Mutational analysis of a nanobody designed against a Streptomyces VOC family protein

The target was a VOC family protein from Streptomyces: MTLLKTYARLWTDDLDRTLPLLEELTGEQPHLRLAFEEIALAAIGDFLVIAGPAEERARYGHASATVVVDDLAALQATLRSAGATITTPETGGPTGRYLYARHVGGAEIEYVEWTPDLVRRIIRP

The starting binder was a nanobody: QLQLVESGGGLVQAGGSMRLSCAASRNLDNFNWGWHRQAPGKQRELVAKIMNDVTDYADSVKGRFTISRDNTKNTVYLQMNSLKVEDTAVYYCAADGLFFPLYYWGQGTQVTVSS

The two are predicted to dock like this:
Amino acid sequence: MTLLKTYARLWTDDLDRTLPLLEELTGEQPHLRLAFEEIALAAIGDFLVIAGPAEERARYGHASATVVVDDLAALQATLRSAGATITTPETGGPTGRYLYARHVGGAEIEYVEWTPDLVRRIIRP
Amino acid sequence: QLQLVESGGGLVQAGGSMRLSCAASRNLDNFNWGWHRQAPGKQRELVAKIMNDVTDYADSVKGRFTISRDNTKNTVYLQMNSLKVEDTAVYYCAADGLFFPLYYWGQGTQVTVSS
Repeated sequence: MTLLKTYARLWTDDLDRTLPLLEELTGEQPHLRLAFEEIALAAIGDFLVIAGPAEERARYGHASATVVVDDLAALQATLRSAGATITTPETGGPTGRYLYARHVGGAEIEYVEWTPDLVRRIIRP
Repeated sequence: QLQLVESGGGLVQAGGSMRLSCAASRNLDNFNWGWHRQAPGKQRELVAKIMNDVTDYADSVKGRFTISRDNTKNTVYLQMNSLKVEDTAVYYCAADGLFFPLYYWGQGTQVTVSS
């Protein structure tokens, strides 16, 4: 079981005002850009920028990070052995499987296992 | 609330063609889209997917089915040619935003292929 990528979540009301500094700091362009409803997302370096009106983006404010792993089942077992709580049970969809866990001490993290083709395209392009 | 609505299903003779449509009720930019199907007594399976204009297909439908997306966004299509009785299933549209999770599923549309 390997952690493949960790995205620190950042929240903003304006994606276009936020990205220029991150592009300068990371030396990269966003490798993912998506939008839904009133939310825009950008993945750049090790950041996941969540942009939109405050009440809309607050729905994603309970977790501080999204971590991509190669084996979600093994990760889940390790988390439970360490005393973490699974706060959102494993669910699956077209791009892979996901869960949320609250670590001892209170931090909540989204853990995701993307399909192998997505890992190659997004993390190891 | 965002919803995906499938249309275009129905009854068709083997060897025929059919086009399914899926429309999102709100904007979804750069999402991954897929068509899945579930035959009676079987598990739901991926049939076709499209991400950034890169397409992929289940082996059982390669060369017969084509997934495409309207450049105006929010609508995907599944063109199904050379249909077989084995293609009979409920077809579901799905959209996926990679994070959170952002999964959207349609309610499904029935495709029945008669011999």

The site included a pocket lined by target Phe36, Leu41, Leu48, Tyr60 and Trp114, which received CDR3. Around it lay the target's Leu32–Glu37 stretch, its Gly92–Thr95 loop and a helix bearing Leu118, Arg121 and Ile122. All structures and outcomes were computed predictions, with no experimental check. Each chain is numbered sequentially, without an antibody scheme, and mutated residues always belong to the binder.

1. The first round tested Met51→Phe in CDR2, where methionine rested against target Leu118 and Ile122. The design ranked about level with the start, which remained the running best. Phenylalanine kept both contacts and reached target Leu32, suggesting room for a larger hydrophobic group.

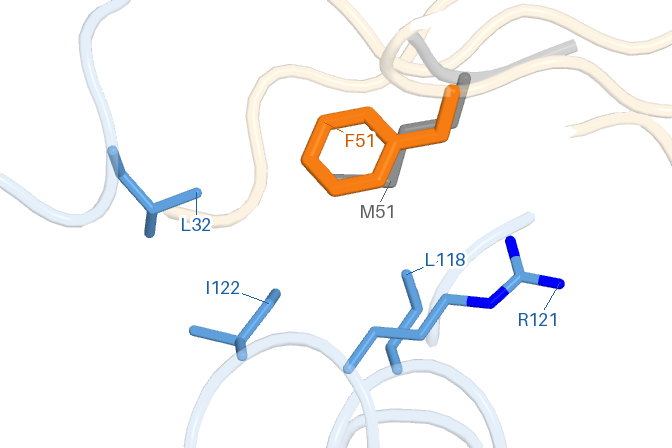
Met51→Phe, with the old side chain gray, the new one orange, and target Leu32, Leu118, Arg121 and Ile122 blue. Throughout, dashed lines are the polar contacts of just the one model drawn; only those that persist from model to model count as bonds in the text.

2. Pro101→Gly removed a CDR3 proline that lay against target Tyr98. The mutation was computed to be unfavorable. Glycine only grazed target Tyr98 and Glu110, and binder Phe100 lost its backbone hydrogen bond to target Tyr100. Proline may have helped position that bulky neighbor.

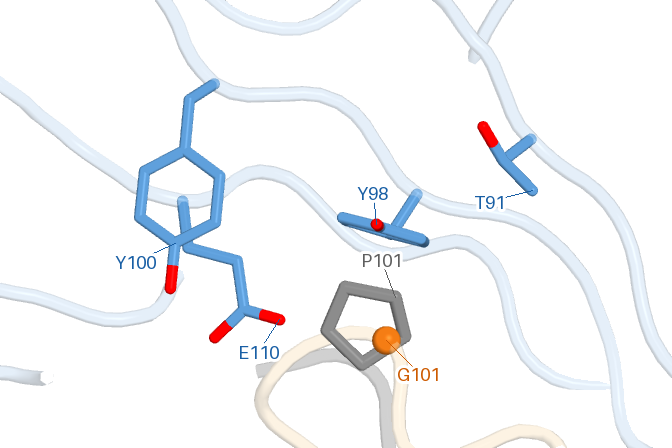
Pro101→Gly near target Tyr98, Tyr100 and Glu110.

3. In CDR1, Asn27→Arg replaced a residue whose backbone hydrogen-bonded to that of target Glu37. The ranking hardly moved, and the mutation was not kept. Arginine lost the bond and only brushed the target, so the bond probably contributed little.

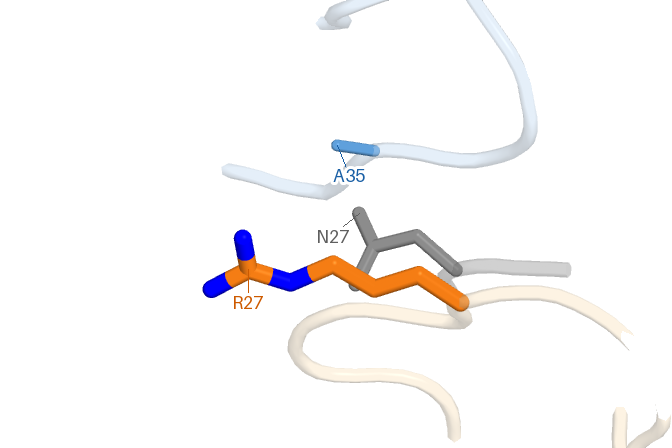
Asn27→Arg beside target Ala35.

4. Asp96→Ala + Phe100→Leu + Leu102→Ile altered CDR3. Aspartate had hydrogen-bonded to target Thr95, phenylalanine had filled the pocket, and leucine had touched target Phe36. The variant was inferior by the score. The bonds from position 96 disappeared, and binder Leu100 fell short of target Arg9, Leu48 and Ile50. Poorer pocket filling was a possible cause, although no mutation was isolated.

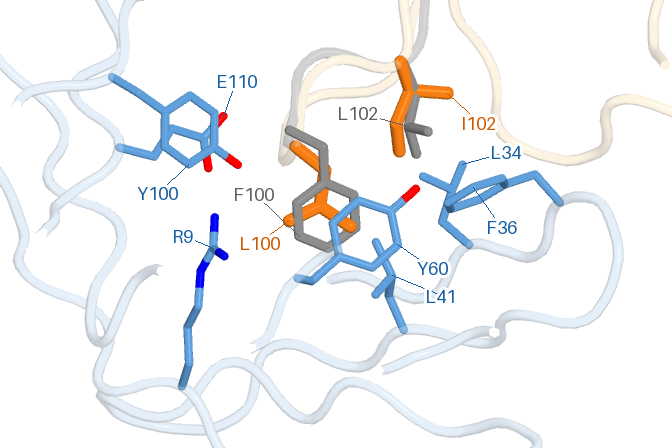
Phe100→Leu + Leu102→Ile among target Arg9, Phe36, Leu41 and Tyr60.

5. Asn52→Leu changed a CDR2 residue with no steady target contact. It was predicted to stabilize the complex and entered the running best. Leucine settled against target Leu118, Arg121 and Ile122, with a backbone hydrogen bond to the arginine. Covering this helix apparently outweighed a lost salt bridge between binder Lys49 and target Asp117.

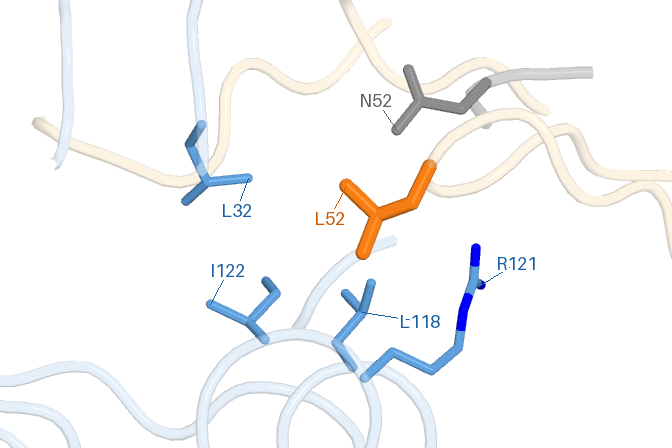
Asn52→Leu with target Leu118, Arg121 and Ile122.

6. Asp96→Ala, now alone, removed the carboxylate that lay against target Pro94 and Thr95 and hydrogen-bonded to the latter. The design ranked better and was carried forward. Alanine retained the proline contact, and binder Trp105 regained its own. Burying a charge there may have cost more than the bonds repaid, which pointed to the other mutations as the trouble in round 4.

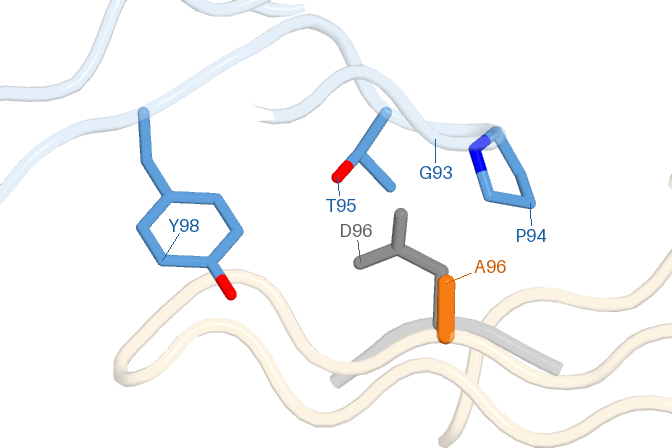
Asp96→Ala beside target Pro94 and Thr95.

7. Asn30→Gly + Asn32→Val + Val54→Glu replaced residues that had contacted the backbone of target Arg33, target Thr95 and target Arg121, respectively. By the model, this variant was far less likely to bind. Glycine lost the asparagine's hydrogen bond, and binder residues 27–29 lost contacts with target Ala35–Glu37. A loosened CDR1 was plausible, but the mutations were not separated.

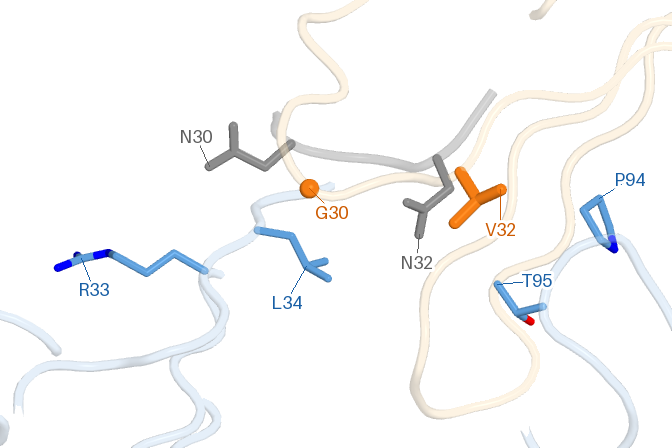
Asn30→Gly + Asn32→Val with target Arg33, Leu34, Pro94 and Thr95.

8. Gly97→Leu added a CDR3 side chain where glycine had scarcely reached target Leu34 and Thr95. It was predicted to destabilize the complex greatly. Leucine met target Phe36, while binder Leu28 lost that contact and CDR1 lost backbone bonds to target Ala35 and Glu37. With the rest of CDR3 unchanged, the added bulk seemed to displace CDR1.

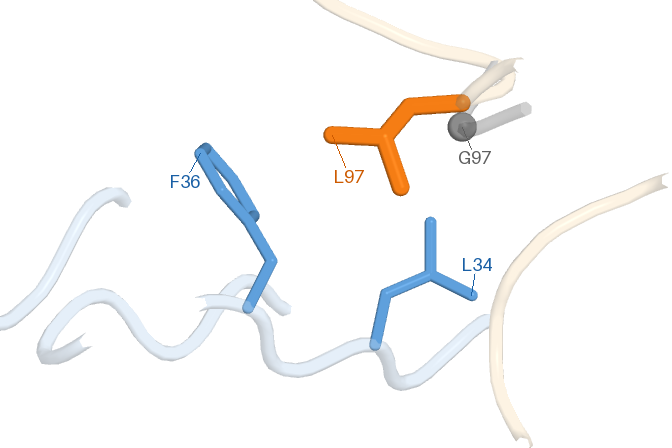
Gly97→Leu near target Leu34 and Phe36.

9. Val54→Glu + Phe100→Leu + Pro101→Gly changed the valine beside target Arg121, the phenylalanine in the pocket and the proline against target Tyr98. The combination was computed to be roughly neutral and was not retained. Glutamate formed a salt bridge with the arginine, and glycine a backbone hydrogen bond to target Glu110. These gains may have offset leucine's shorter reach.

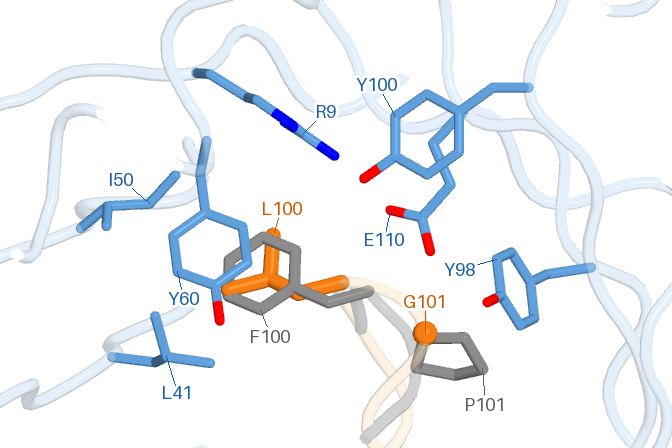
Phe100→Leu + Pro101→Gly with target Leu41, Tyr60, Tyr98 and Glu110.

10. Asn27→Phe + Asp53→Glu + Phe100→Pro involved a backbone partner of target Glu37, a residue without steady contact, and the pocket phenylalanine. The design ranked far worse. Contacts at binder positions 27 and 53 were unchanged, but proline touched only target Tyr98. Its loss of pocket packing and of the backbone bond to target Glu110 offered a likely explanation, since proline has no amide hydrogen to donate.

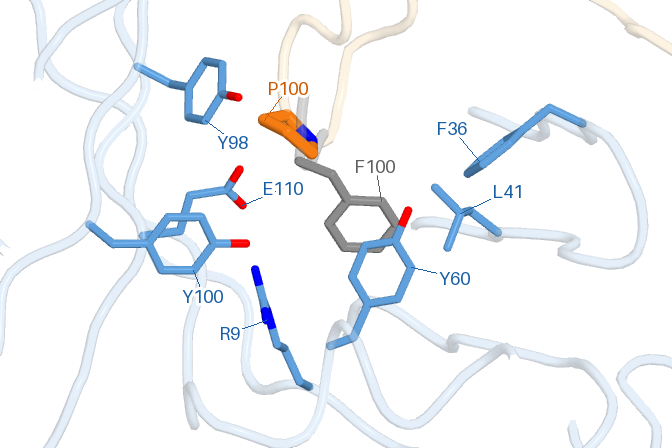
Phe100→Pro among target Phe36, Leu41, Tyr98 and Glu110.

11. Gly97→Leu + Phe100→Leu + Pro101→Gly combined mutations at the glycine near target Leu34, the pocket phenylalanine and the proline on target Tyr98. Superior by the score, it became the running best. Binder Leu97 now lay against target Leu34, and the backbone at positions 100–101 hydrogen-bonded to target Tyr98, Tyr100 and Glu110. A slimmer, more flexible loop probably accommodated the leucine. CDR1 lost the same backbone bonds as in round 8, so their loss alone could not explain that earlier result.

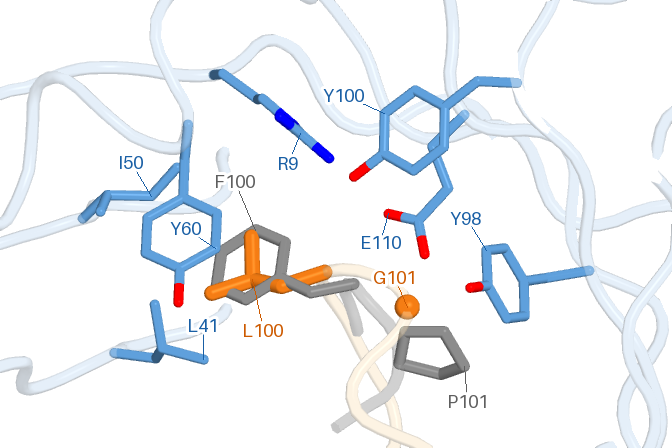
Phe100→Leu + Pro101→Gly near target Tyr60, Tyr98, Tyr100 and Glu110.

12. Val54→Glu was tested alone at the contact with target Arg121. Predicted stability was essentially unchanged, and valine stayed. Glutamate added a salt bridge to the arginine, perhaps worth no more than the cost of stripping water from both charges.

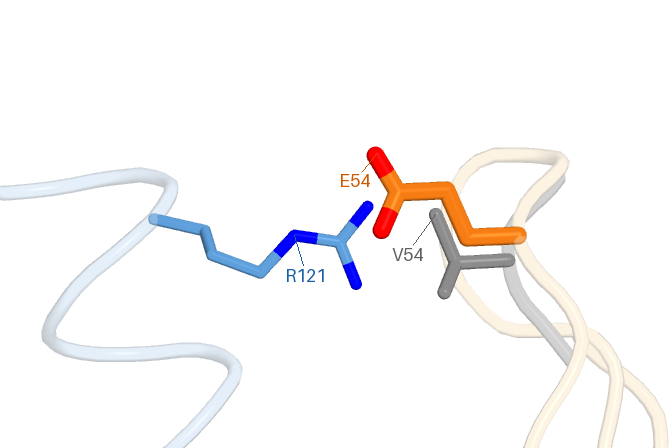
Val54→Glu beside target Arg121.

13. Gly34→Asn + Ala95→Met + Tyr103→Ala enlarged two residues that skimmed target Pro94 and shortened a tyrosine spanning target Gly92, Gly93, Arg97 and Tyr98. The set was computed to be strongly unfavorable. Asparagine and the new alanine touched target Pro94, while methionine found no steady partner. Either lost tyrosine contacts or crowding within the binder could have been responsible.

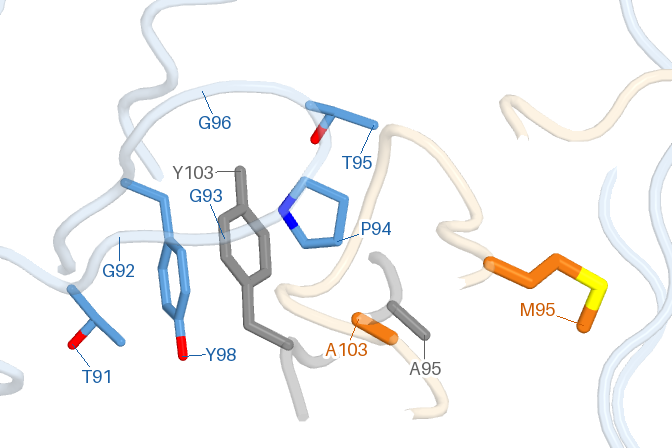
Tyr103→Ala + Ala95→Met with target Gly92, Gly93, Pro94 and Tyr98.

14. Asn32→Val + Met51→Phe + Tyr103→Leu replaced residues that all contacted target Thr95, the tyrosine through a hydrogen bond. The model judged the variant more likely to bind, and it became the running best. Valine covered target Pro94 and Thr95, phenylalanine met target Leu32, Leu34 and Arg121, and leucine kept target Gly93 and Tyr98. Binder Leu52 lost contacts with the helix, but framework residues gained some with the target loop. Broader nonpolar packing probably helped, though no single mutation could be credited.

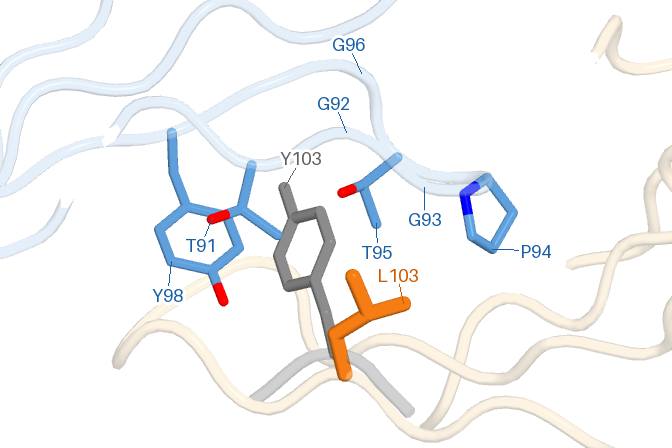
Tyr103→Leu with target Gly93, Pro94, Thr95 and Tyr98.

15. Val32→Gln + Phe51→Trp + Leu100→Arg altered residues resting on target Pro94, Leu32 and Leu41, respectively. The variant was far inferior by the score. It could not be placed reliably on the target, so contacts gave no explanation. Polar or oversized groups may have been ill suited to these nonpolar surfaces.

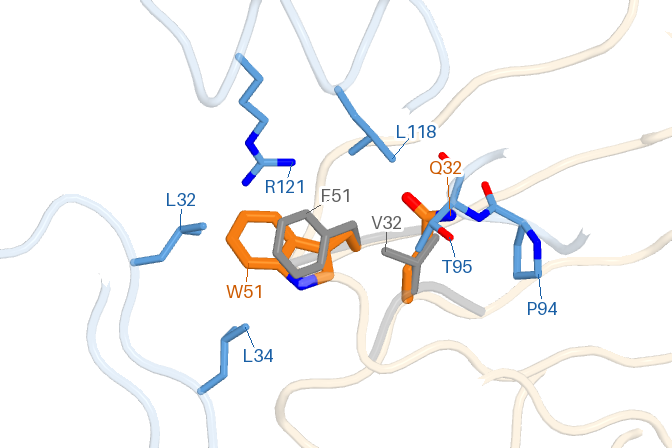
Phe51→Trp + Val32→Gln, laid onto the earlier design's pose, near target Leu32, Leu34, Pro94 and Thr95.

16. Leu102→Ile changed the branching of a side chain touching target Phe36. The design ranked about the same, leaving the running best in place. Isoleucine kept that contact and added target Tyr60, suggesting that either aliphatic shape fitted.

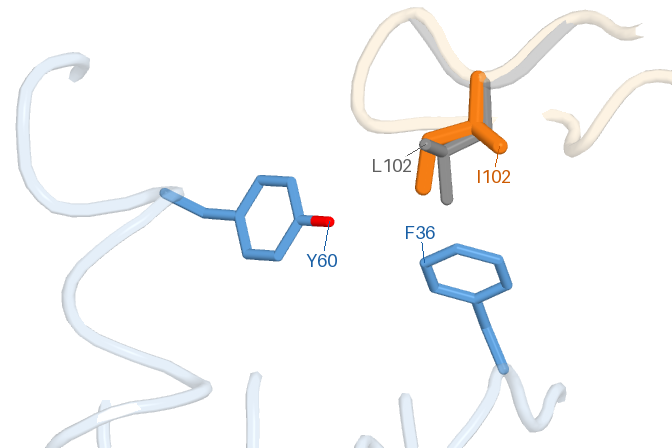
Leu102→Ile beside target Phe36 and Tyr60.

17. Val54→Gln put a neutral polar group where valine met target Arg121. It was computed to make little difference and was set aside. Glutamine still lay against the arginine, consistent with a tolerant position at the rim.

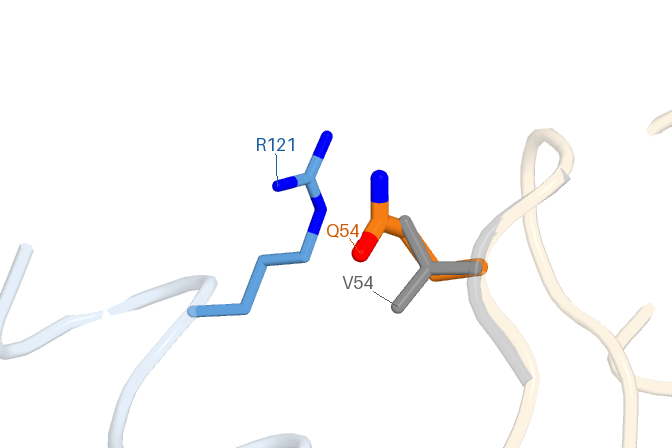
Val54→Gln beside target Arg121.

18. Val54→Asp + Gly101→Pro + Leu102→Ile replaced the neighbor of target Arg121, the glycine bonded to target Tyr98 and Glu110, and the neighbor of target Phe36. Predicted binding was about equal, and the running best stood. Aspartate formed a salt bridge with the arginine, while proline traded the backbone bonds for packing against target Tyr60, Tyr98 and Tyr100. The exchanges appeared to balance.

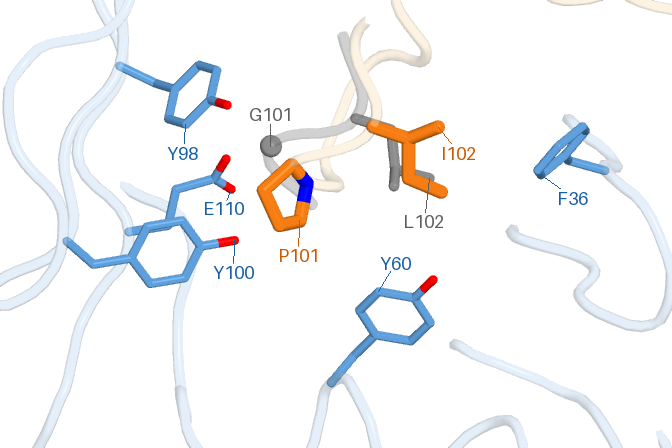
Gly101→Pro + Leu102→Ile among target Phe36, Tyr60, Tyr98 and Tyr100.

19. Leu97→His + Gly101→Arg + Leu102→Trp changed the leucines on target Leu34 and Phe36 and the glycine bonded to target Tyr98 and Glu110. The design ranked far worse. No dependable binding geometry emerged, leaving the cause uncertain, although such large side chains could have overfilled the pocket.

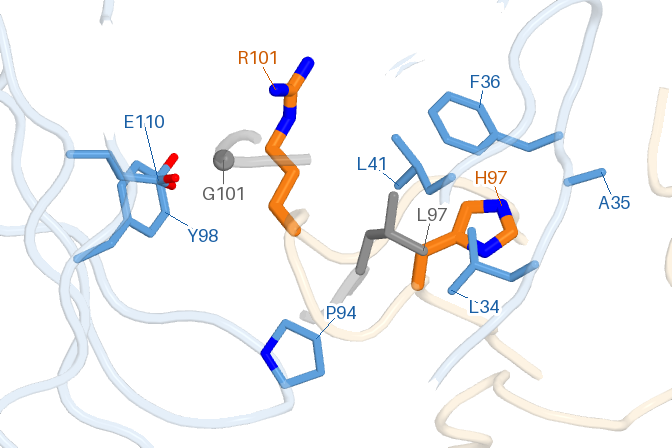
Leu97→His + Gly101→Arg near target Leu34, Phe36, Tyr98 and Glu110.

The best design overall came from round 14: QLQLVESGGGLVQAGGSMRLSCAASRNLDNFVWGWHRQAPGKQRELVAKIFLDVTDYADSVKGRFTISRDNTKNTVYLQMNSLKVEDTAVYYCAAALLFLGLLYWGQGTQVTVSS

It carried Asn32→Val + Met51→Phe + Asn52→Leu + Asp96→Ala + Gly97→Leu + Phe100→Leu + Pro101→Gly + Tyr103→Leu. It ranked far better than the start, and its interface was predicted with confidence.

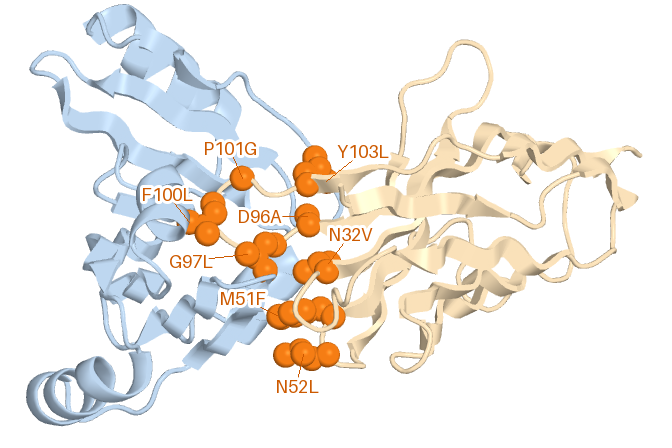
The final complex, with the target pale blue, the binder pale orange and side chains that differ from the start as orange spheres.

The predictions favored an interface carried by a hydrophobic CDR3. Binder Leu98 and Phe99, never varied, lay against target Leu32, Leu34 and Trp114, while the backbone at binder positions 100–101 bonded to target Tyr98, Tyr100 and Glu110. Binder Leu97 was favorable together with Leu100 and Gly101, but strongly unfavorable alone. Position 102 accepted leucine or isoleucine against target Phe36.

Around target Gly93–Thr95, the predictions favored alanine over aspartate at binder position 96, and the best design added nonpolar Val32 and Leu103. In CDR2 they favored leucine at 52 and accepted methionine or phenylalanine at 51, whereas a salt bridge from 54 brought no clear gain. The features to avoid, each seen only in combination, were proline or arginine at binder position 100, glycine at 30, alanine at 103 alongside larger residues at 34 and 95, and bulky or charged groups introduced together at 97, 101 and 102.